Fitting a nanobody to a helical surface of gamma-glutamylcyclotransferase

A protein surface that mixes oily and charged side chains poses two chemical problems at once. A binder has to cover the nonpolar groups closely enough to displace water, while leaving the charged groups either solvated or paired with polar partners. The site considered here, on a gamma-glutamylcyclotransferase from Planctomycetota, was of this kind, with leucines and an isoleucine lying among arginines and glutamates on helices and adjoining loops.

The target sequence was: MKPLLAVYGLLRRGERLSGILRESRLLETTTLPGFDLYDLGDYPAAVPGTGGITVEVYELPGDSLLALLDEAEGVHEVPPLYRRERVGEWHLYLYARPLVGSPRIPSGDWLA

The starting binder, a nanobody of 112 residues, was: EVQLVESGGGLVQAGGSLRLSCVASGIMTDDDVMAWYRQPPGNERDWVATIYKSATAYADSVKGRFTVSRDNAKNTLYLQMNSLEPEDTATYYCWDDDRDIWGQGTLVTVSS

Predicted starting complex, target first:
Amino acid sequence: MKPLLAVYGLLRRGERLSGILRESRLLETTTLPGFDLYDLGDYPAAVPGTGGITVEVYELPGDSLLALLDEAEGVHEVPPLYRRERVGEWHLYLYARPLVGSPRIPSGDWLA
Amino acid sequence: EVQLVESGGGLVQAGGSLRLSCVASGIMTDDDVMAWYRQPPGNERDWVATIYKSATAYADSVKGRFTVSRDNAKNTLYLQMNSLEPEDTATYYCWDDDRDIWGQGTLVTVSS
């Protein structure tokens, strides 16, 4: 089964890291409930919450791309920058560090 | 303007190895998402491998046989191809995501 990934920030179409997903197939753009989005300046942070975030859902060509994405998202840093979690059948990168003073993005949409 | 030039292709027997090079005319950094693609005769261009920083990802058909790497001091991206099969016959292209540019390609022919 090919992995599914929901993205909300720099991996979205047209954003700085979107090229990592060049060979992935965009399945849908939708609102994922249960998360709040914060503005860190250079990139956003999604965390569990009561809101919704706009995500693009991609079908990845294989599991090796998940390993590359984990490196790009700093999953192996100490402490991790992001953690990769499952929401249903979708992988999602959630921000793993404190949100000190960062403003909330009320729309939940990094590109809005 | 940056250009990419591939080299190292040629005729090789099945089971053999080749190392491809892609030299960039401009500065290459770890922040560049770079990739190898291949176009078999009469077919569409297929993804082979991607590198971002130290992380790599591979198409299932080449995983375990091909290794992508780069040397930023030499502005060069490499593809080490081992255990070559006739199905690997293709023109191989390197690609730079940030600049959306392709090299001219280098032909690899794997004979049985």

All structures were computed, and calculation rather than experiment also decided whether an edit strengthened binding, weakened it or left it alone. Residues are numbered sequentially along each chain, without an antibody numbering scheme. In each round a script made one edit to the baseline, the best design up to that point.

In the starting model, the binder's CDR2 loop lay against the target's S64, L65, L68, E71 and A72, and also reached L17 and I20. CDR1 touched the target's I20, and CDR3 its G19 and R22. In the binder's framework, Y37 hydrogen-bonded to the target's R22 and E23, while W47 rested against E23 and P61.

Round 1 made the edit Y52D in CDR2, where the tyrosine lay against the target's L17, I20 and A72. The result was a large predicted loss. No reliable binding arrangement emerged, so there were no new contacts to read. Aspartate is short and charged, and it probably both left the nonpolar patch uncovered and resisted being stripped of water there.

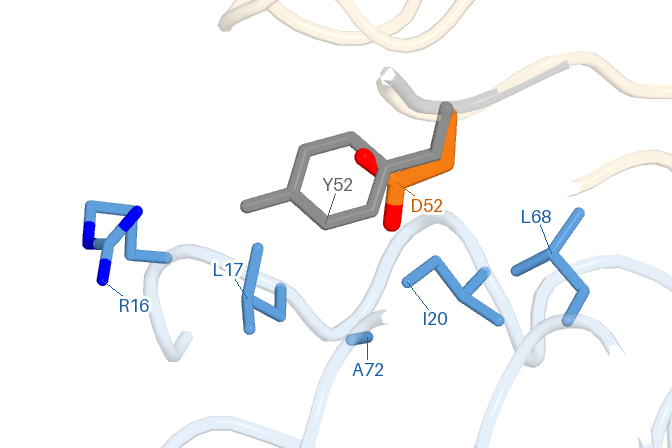
Y52D is laid onto the earlier design's pose near target residues R16, L17, I20, L68 and A72, with the old side chain gray, the new one orange and the target's residues blue. Only one of the repeated predictions is pictured each time, with dashes for its possible hydrogen bonds; the description keeps to bonds found in a majority of the models.

Round 2 tested A55G, also in CDR2, at an alanine that touched the target's L68 and E71. This too brought a large predicted loss, and the binder could not be placed with confidence. Glycine removes only a methyl group, but that methyl may have filled a snug space against the helix. The added backbone freedom could also have loosened the loop.

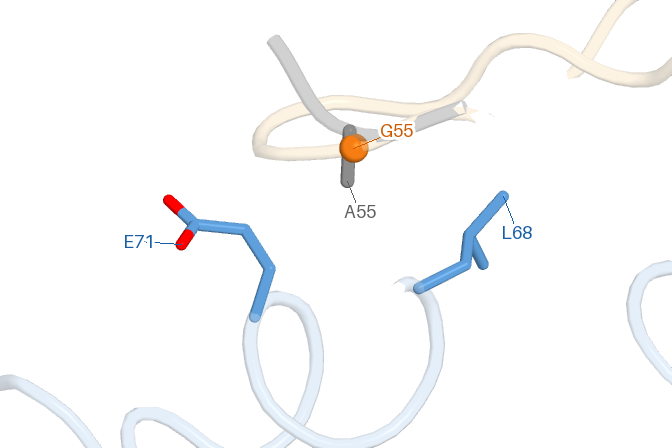
A55G is laid onto the earlier design's pose beside target residues L68 and E71.

In round 3 the edit was V33L in CDR1, whose valine contacted the target's I20. It gave a predicted gain, and V33L entered the baseline. The leucine reached the target's G19 as well as I20. Elsewhere, the binder's K53 met the target's E71, while its Y52 drew away from I20 and its D97 from G19. A target glycine has no side chain to shield its backbone, and the extra carbon of leucine plausibly helped cover that surface.

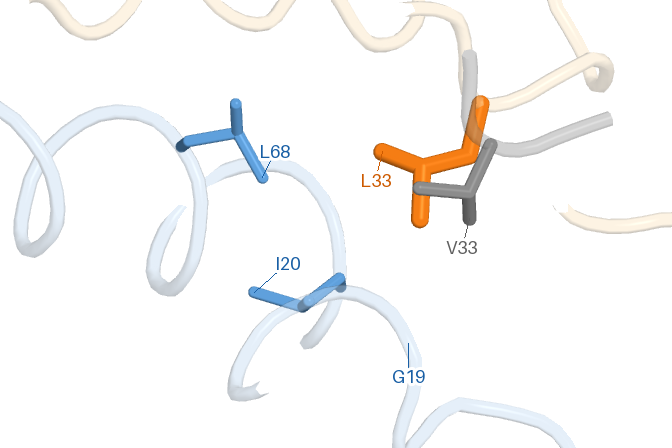
V33L is shown with target residues G19, I20 and L68.

Round 4 turned to CDR3 with D97N, at an aspartate that now only grazed the target's G19. A predicted loss followed, although the asparagine formed a hydrogen bond to the backbone of the target's R16. The contacts did not explain this. A new hydrogen bond replaces bonds to water and need not be a net benefit, and the aspartate's negative charge may have been useful near the target's arginines.

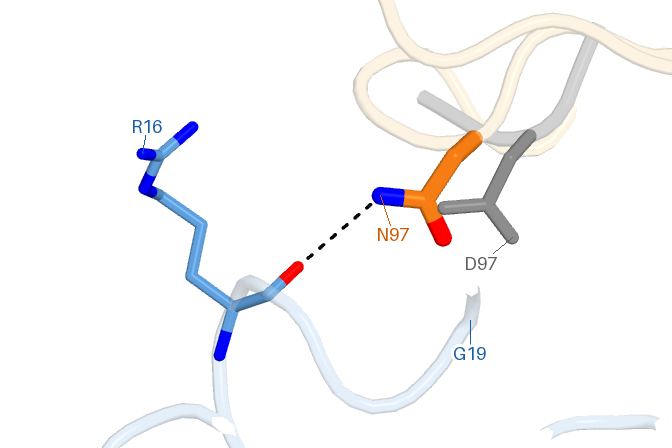
D97N is shown with target residues R16 and G19.

Round 5 tried L33W, replacing the leucine that covered the target's G19 and I20. The predicted loss was large, and modelling found no dependable pose. Tryptophan is also largely nonpolar, but its rigid double ring was probably too big for the space between the two proteins.

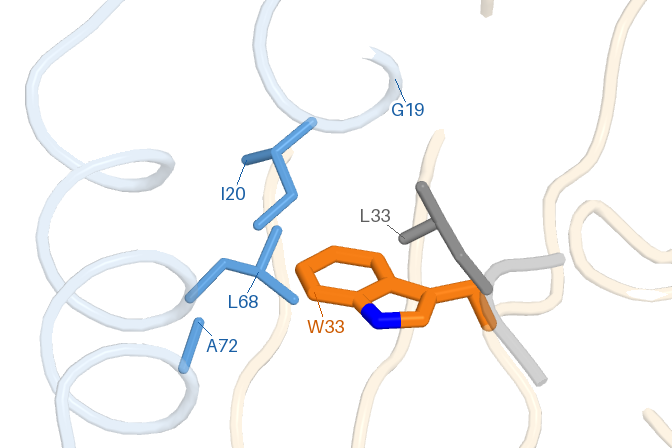
L33W is shown with target residues G19, I20, L68 and A72.

Round 6 introduced S54L in CDR2, where the serine had only marginal contact with the target's E71. Predicted binding was essentially unchanged, and the baseline kept its serine. The leucine likewise just brushed E71. It probably faced mostly solvent, and a nonpolar side chain contributes little without a matching surface to bury.

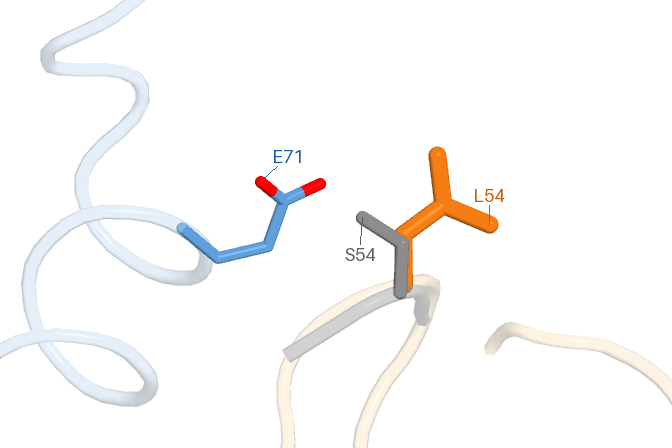
S54L is shown beside target residue E71.

Round 7 made the edit L33S, again at the leucine over the target's G19 and I20. The outcome was a large predicted loss, with no trustworthy model of the complex. Serine is small and polar, so it presumably could not cover this surface. Together with the valine and tryptophan results, this suggested a need for a nonpolar side chain of moderate size.

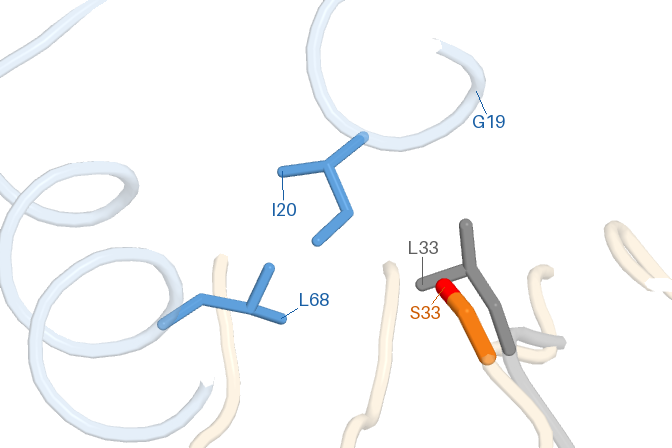
L33S is shown with target residues G19, I20 and L68.

For round 8 the edit was Y52M. In the current baseline, the tyrosine rested on the target's L68 and A72. The calculation returned a predicted loss. Methionine kept A72 and reached I20, but gave up L68. It preserved nonpolar character, yet a thin, flexible chain probably made a poor substitute for a broad, rigid ring.

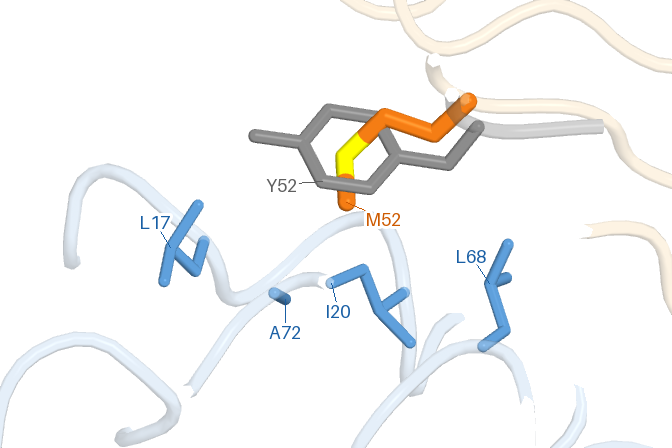
Y52M is shown with target residues L17, I20, L68 and A72.

Round 9 tested Y52G on the same tyrosine, with its contacts to the target's L68 and A72. There was a large predicted loss, and the binder's placement became uncertain. Since glycine adds no charge, the result suggested that removing the ring was damaging in itself, and that the aspartate's charge in round 1 need not have been the whole problem.

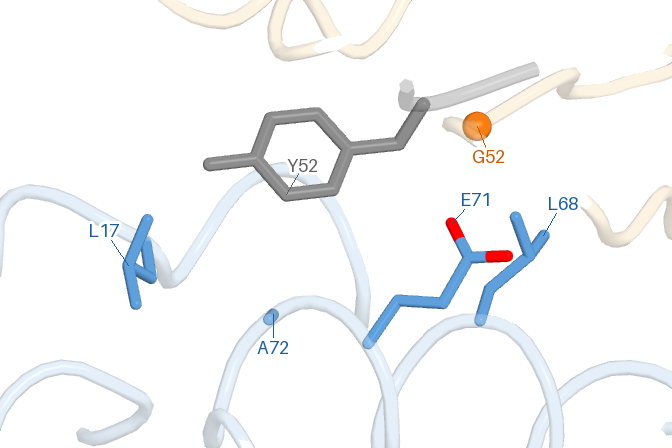
Y52G is shown with target residues L17, L68, E71 and A72.

Round 10 applied D97G to the aspartate that lightly touched the target's G19. It registered as a predicted loss. The glycine made no lasting contact with the target, while the binder's W95 met G19 and its W47 left P61. Both replacements at position 97 had removed a negative charge and both had fared worse. That fitted a role for the aspartate in longer-range attraction or in shaping CDR3, although neither was established.

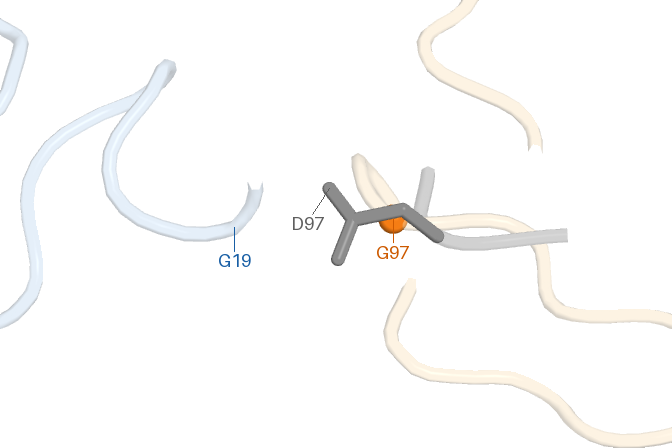
D97G is shown near target residue G19.

In round 11 the edit was T56V in CDR2, at a threonine that skimmed the target's S64 and L68. A predicted gain resulted, and V56 was carried forward alongside L33. The valine made the same faint contacts, so the interface offered no clear explanation. Valine has nearly the shape of threonine, with a methyl in place of the hydroxyl, and may have better supported the local conformation of the binder.

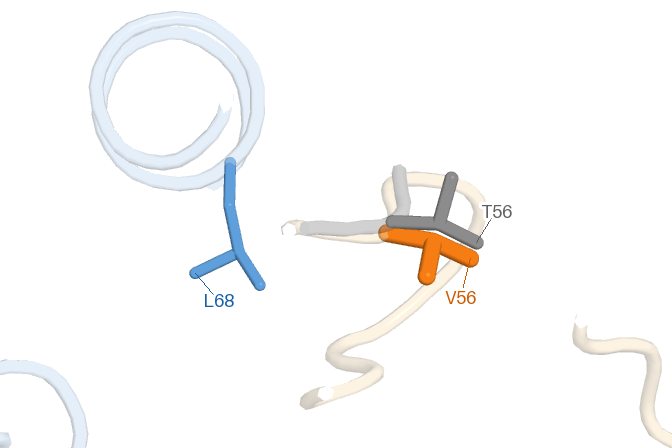
T56V is shown beside target residue L68.

Round 12 followed with V56I, at the valine that lay just within reach of the target's S64 and L68. This produced a predicted loss. The isoleucine still brushed S64 but no longer L68. Greater hydrophobicity alone therefore could not account for the trend at this position. Valine's particular size may have suited it, though such slight contacts were weak evidence.

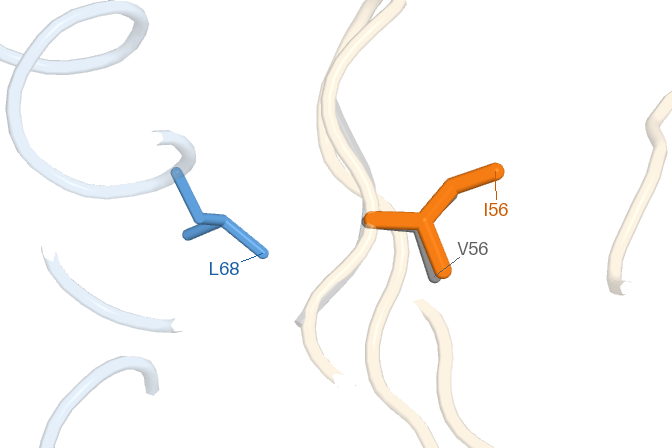
V56I is shown beside target residue L68.

Round 13 tried A57F in CDR2, where the alanine nestled against the target's S64, L65 and L68. The predicted loss was large. The phenylalanine contacted I20, L65 and L68, and the whole binder shifted. Its L33 moved from the target's G19 and I20 to R16 and L17, its D31 gained a backbone hydrogen bond to R16, and its Y37 lost the hydrogen bond to R22. The ring apparently could not fit where the methyl had been, and making room disturbed distant parts of the interface.

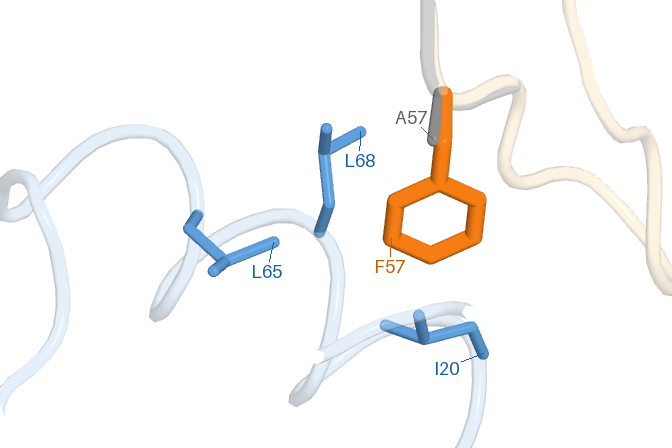
A57F is shown with the old binder laid onto the new pose, near target residues I20, L65 and L68.

Round 14 examined Y58F in CDR2, at a tyrosine whose backbone hydrogen-bonded to the target's S64. The prediction showed no appreciable change, and the edit was not kept. Phenylalanine made the same bond. Because that interaction used the binder's main chain, the side-chain hydroxyl was apparently dispensable.

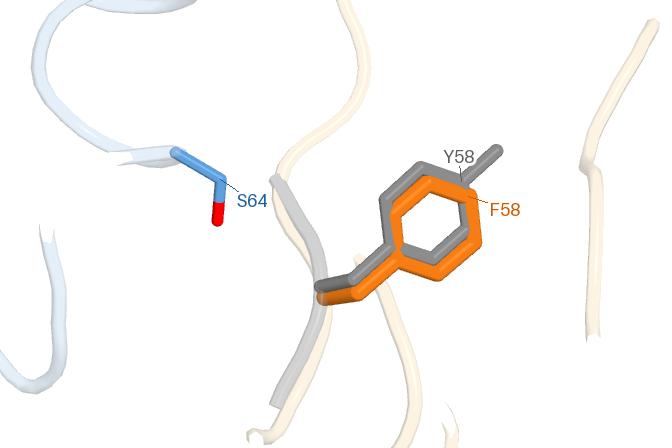
Y58F is shown with target residue S64.

Round 15 made the edit T50A in CDR2, where the threonine leaned on the target's L68. It came out as a predicted loss. Alanine hardly reached L68, and new contacts from the binder's Y52 to the target's E71 and from its A55 to A67 did not compensate. The shorter side chain probably left a gap beside L68 or gave less support to neighbouring binder residues.

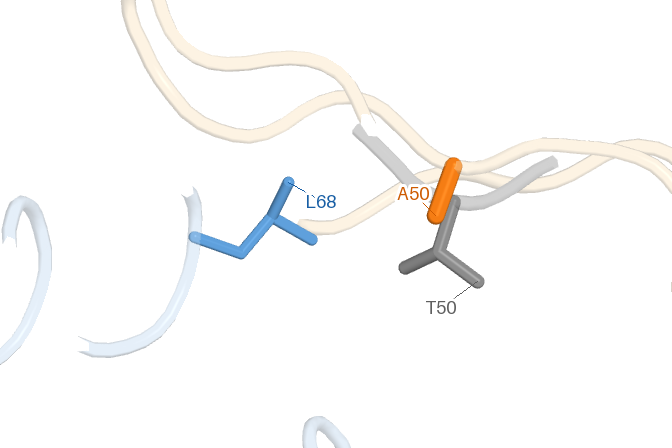
T50A is shown with target residue L68.

In round 16 the edit was K53R in CDR2, whose lysine lay along the target's E71. Predicted binding stayed about level, so lysine remained. Arginine made the same contact. Both side chains are long and positively charged, and they seemed interchangeable beside this glutamate, though the comparison could not show whether the charge was needed.

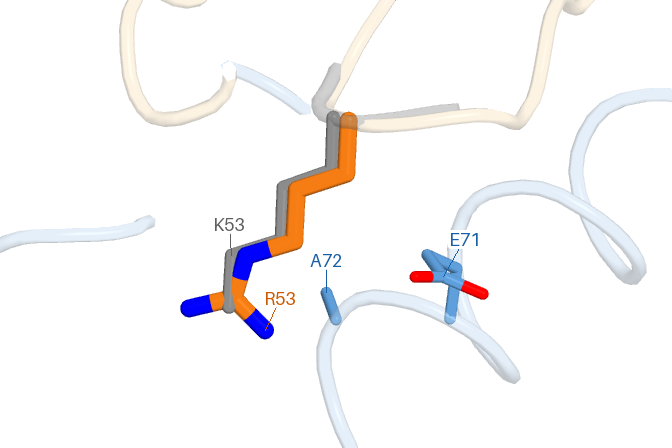
K53R is shown with target residues E71 and A72.

Round 17 tested A55Y at the alanine touching the target's L68 and E71. The edit led to a predicted loss. Tyrosine kept both contacts, but its neighbours rearranged. The binder's Y52 moved from the target's L68 toward L17 and I20, its T50 left L68, and its K53 left E71. With glycine also disfavored, the likely reading was that a methyl fitted this space well, whereas a ring had to be accommodated at some cost to the loop.

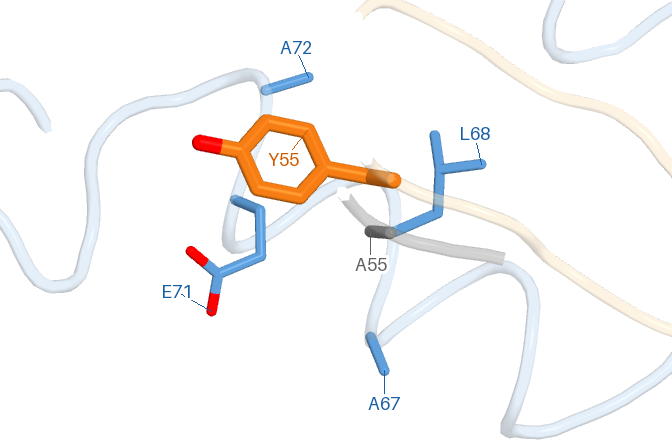
A55Y is shown with target residues A67, L68, E71 and A72.

Round 18 introduced L33I, exchanging the leucine over the target's G19 and I20 for its isomer. This yielded a predicted gain, and I33 joined V56 in the baseline. Isoleucine retained both contacts and added the target's L17. The binder's Y52 also reached L17 and I20 while keeping L68, although T50 parted from L68 and K53 from E71. Isoleucine branches nearer the backbone than leucine and is longer than valine, a shape that probably let it share the nonpolar patch more closely with Y52.

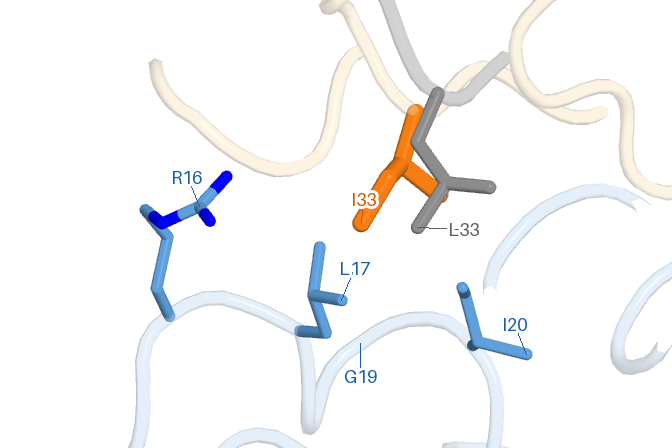
L33I is shown with target residues R16, L17, G19 and I20.

Round 19 tried Y52L, at a tyrosine that now spanned the target's L17, I20, L68 and A72. A large predicted loss ensued. Leucine held only L68 and A72. The binder's I33 also lost L17 and G19, and its S54 lost a hydrogen bond to E71 that was present in the baseline. Restored contacts from T50 to the target's L68 and from K53 to E71 did not make up for this. Leucine seemed too short to bridge the two sides of the patch as the ring had.

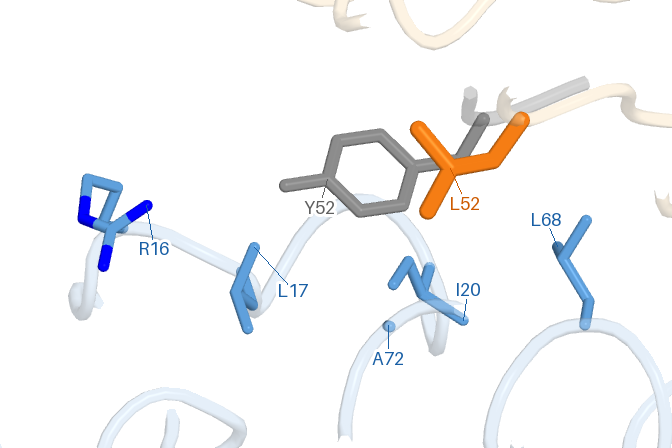
Y52L is shown with target residues R16, L17, I20, L68 and A72.

The best design overall was the one from round 18, which differed from the start by V33I and T56V. It showed a large predicted gain over the starting nanobody, and its interface was modelled with confidence.

Its sequence was: EVQLVESGGGLVQAGGSLRLSCVASGIMTDDDIMAWYRQPPGNERDWVATIYKSAVAYADSVKGRFTVSRDNAKNTLYLQMNSLEPEDTATYYCWDDDRDIWGQGTLVTVSS

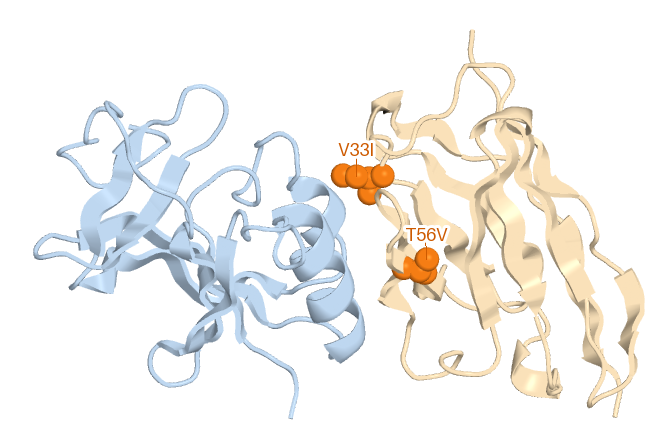
The whole final complex is shown with the target pale blue, the binder pale orange and the side chains that differ from the start as orange spheres.

The predictions favor a binder that closely covers the target's L17, G19, I20, L68 and A72, chiefly through positions 33 and 52. Position 33 did best with a medium-sized aliphatic side chain, isoleucine ahead of leucine and valine, and tolerated neither serine nor tryptophan. Position 52 favored the broad ring of tyrosine over every replacement tried, although no other aromatic residue was tested. Against the target helix bearing L68, the predictions favor alanine at binder positions 55 and 57, valine at 56 and threonine over alanine at 50. They argue against rings at 55 or 57 and against glycine at 55.

Around that core, the models favor keeping the binder's D97, despite its scant contact. Positions 53, 54 and 58 each accepted the one substitution tried, though S54 was tested before its hydrogen bond to the target's E71 appeared. The binder's Y37, W47 and W95 engaged the target's R22, E23 and P61 but were never edited, so their preferences remain unknown. Above all, the predictions favor nonpolar side chains matched in size and shape to their space, without charge in the oily patch or bulk where the binder already meets the helix.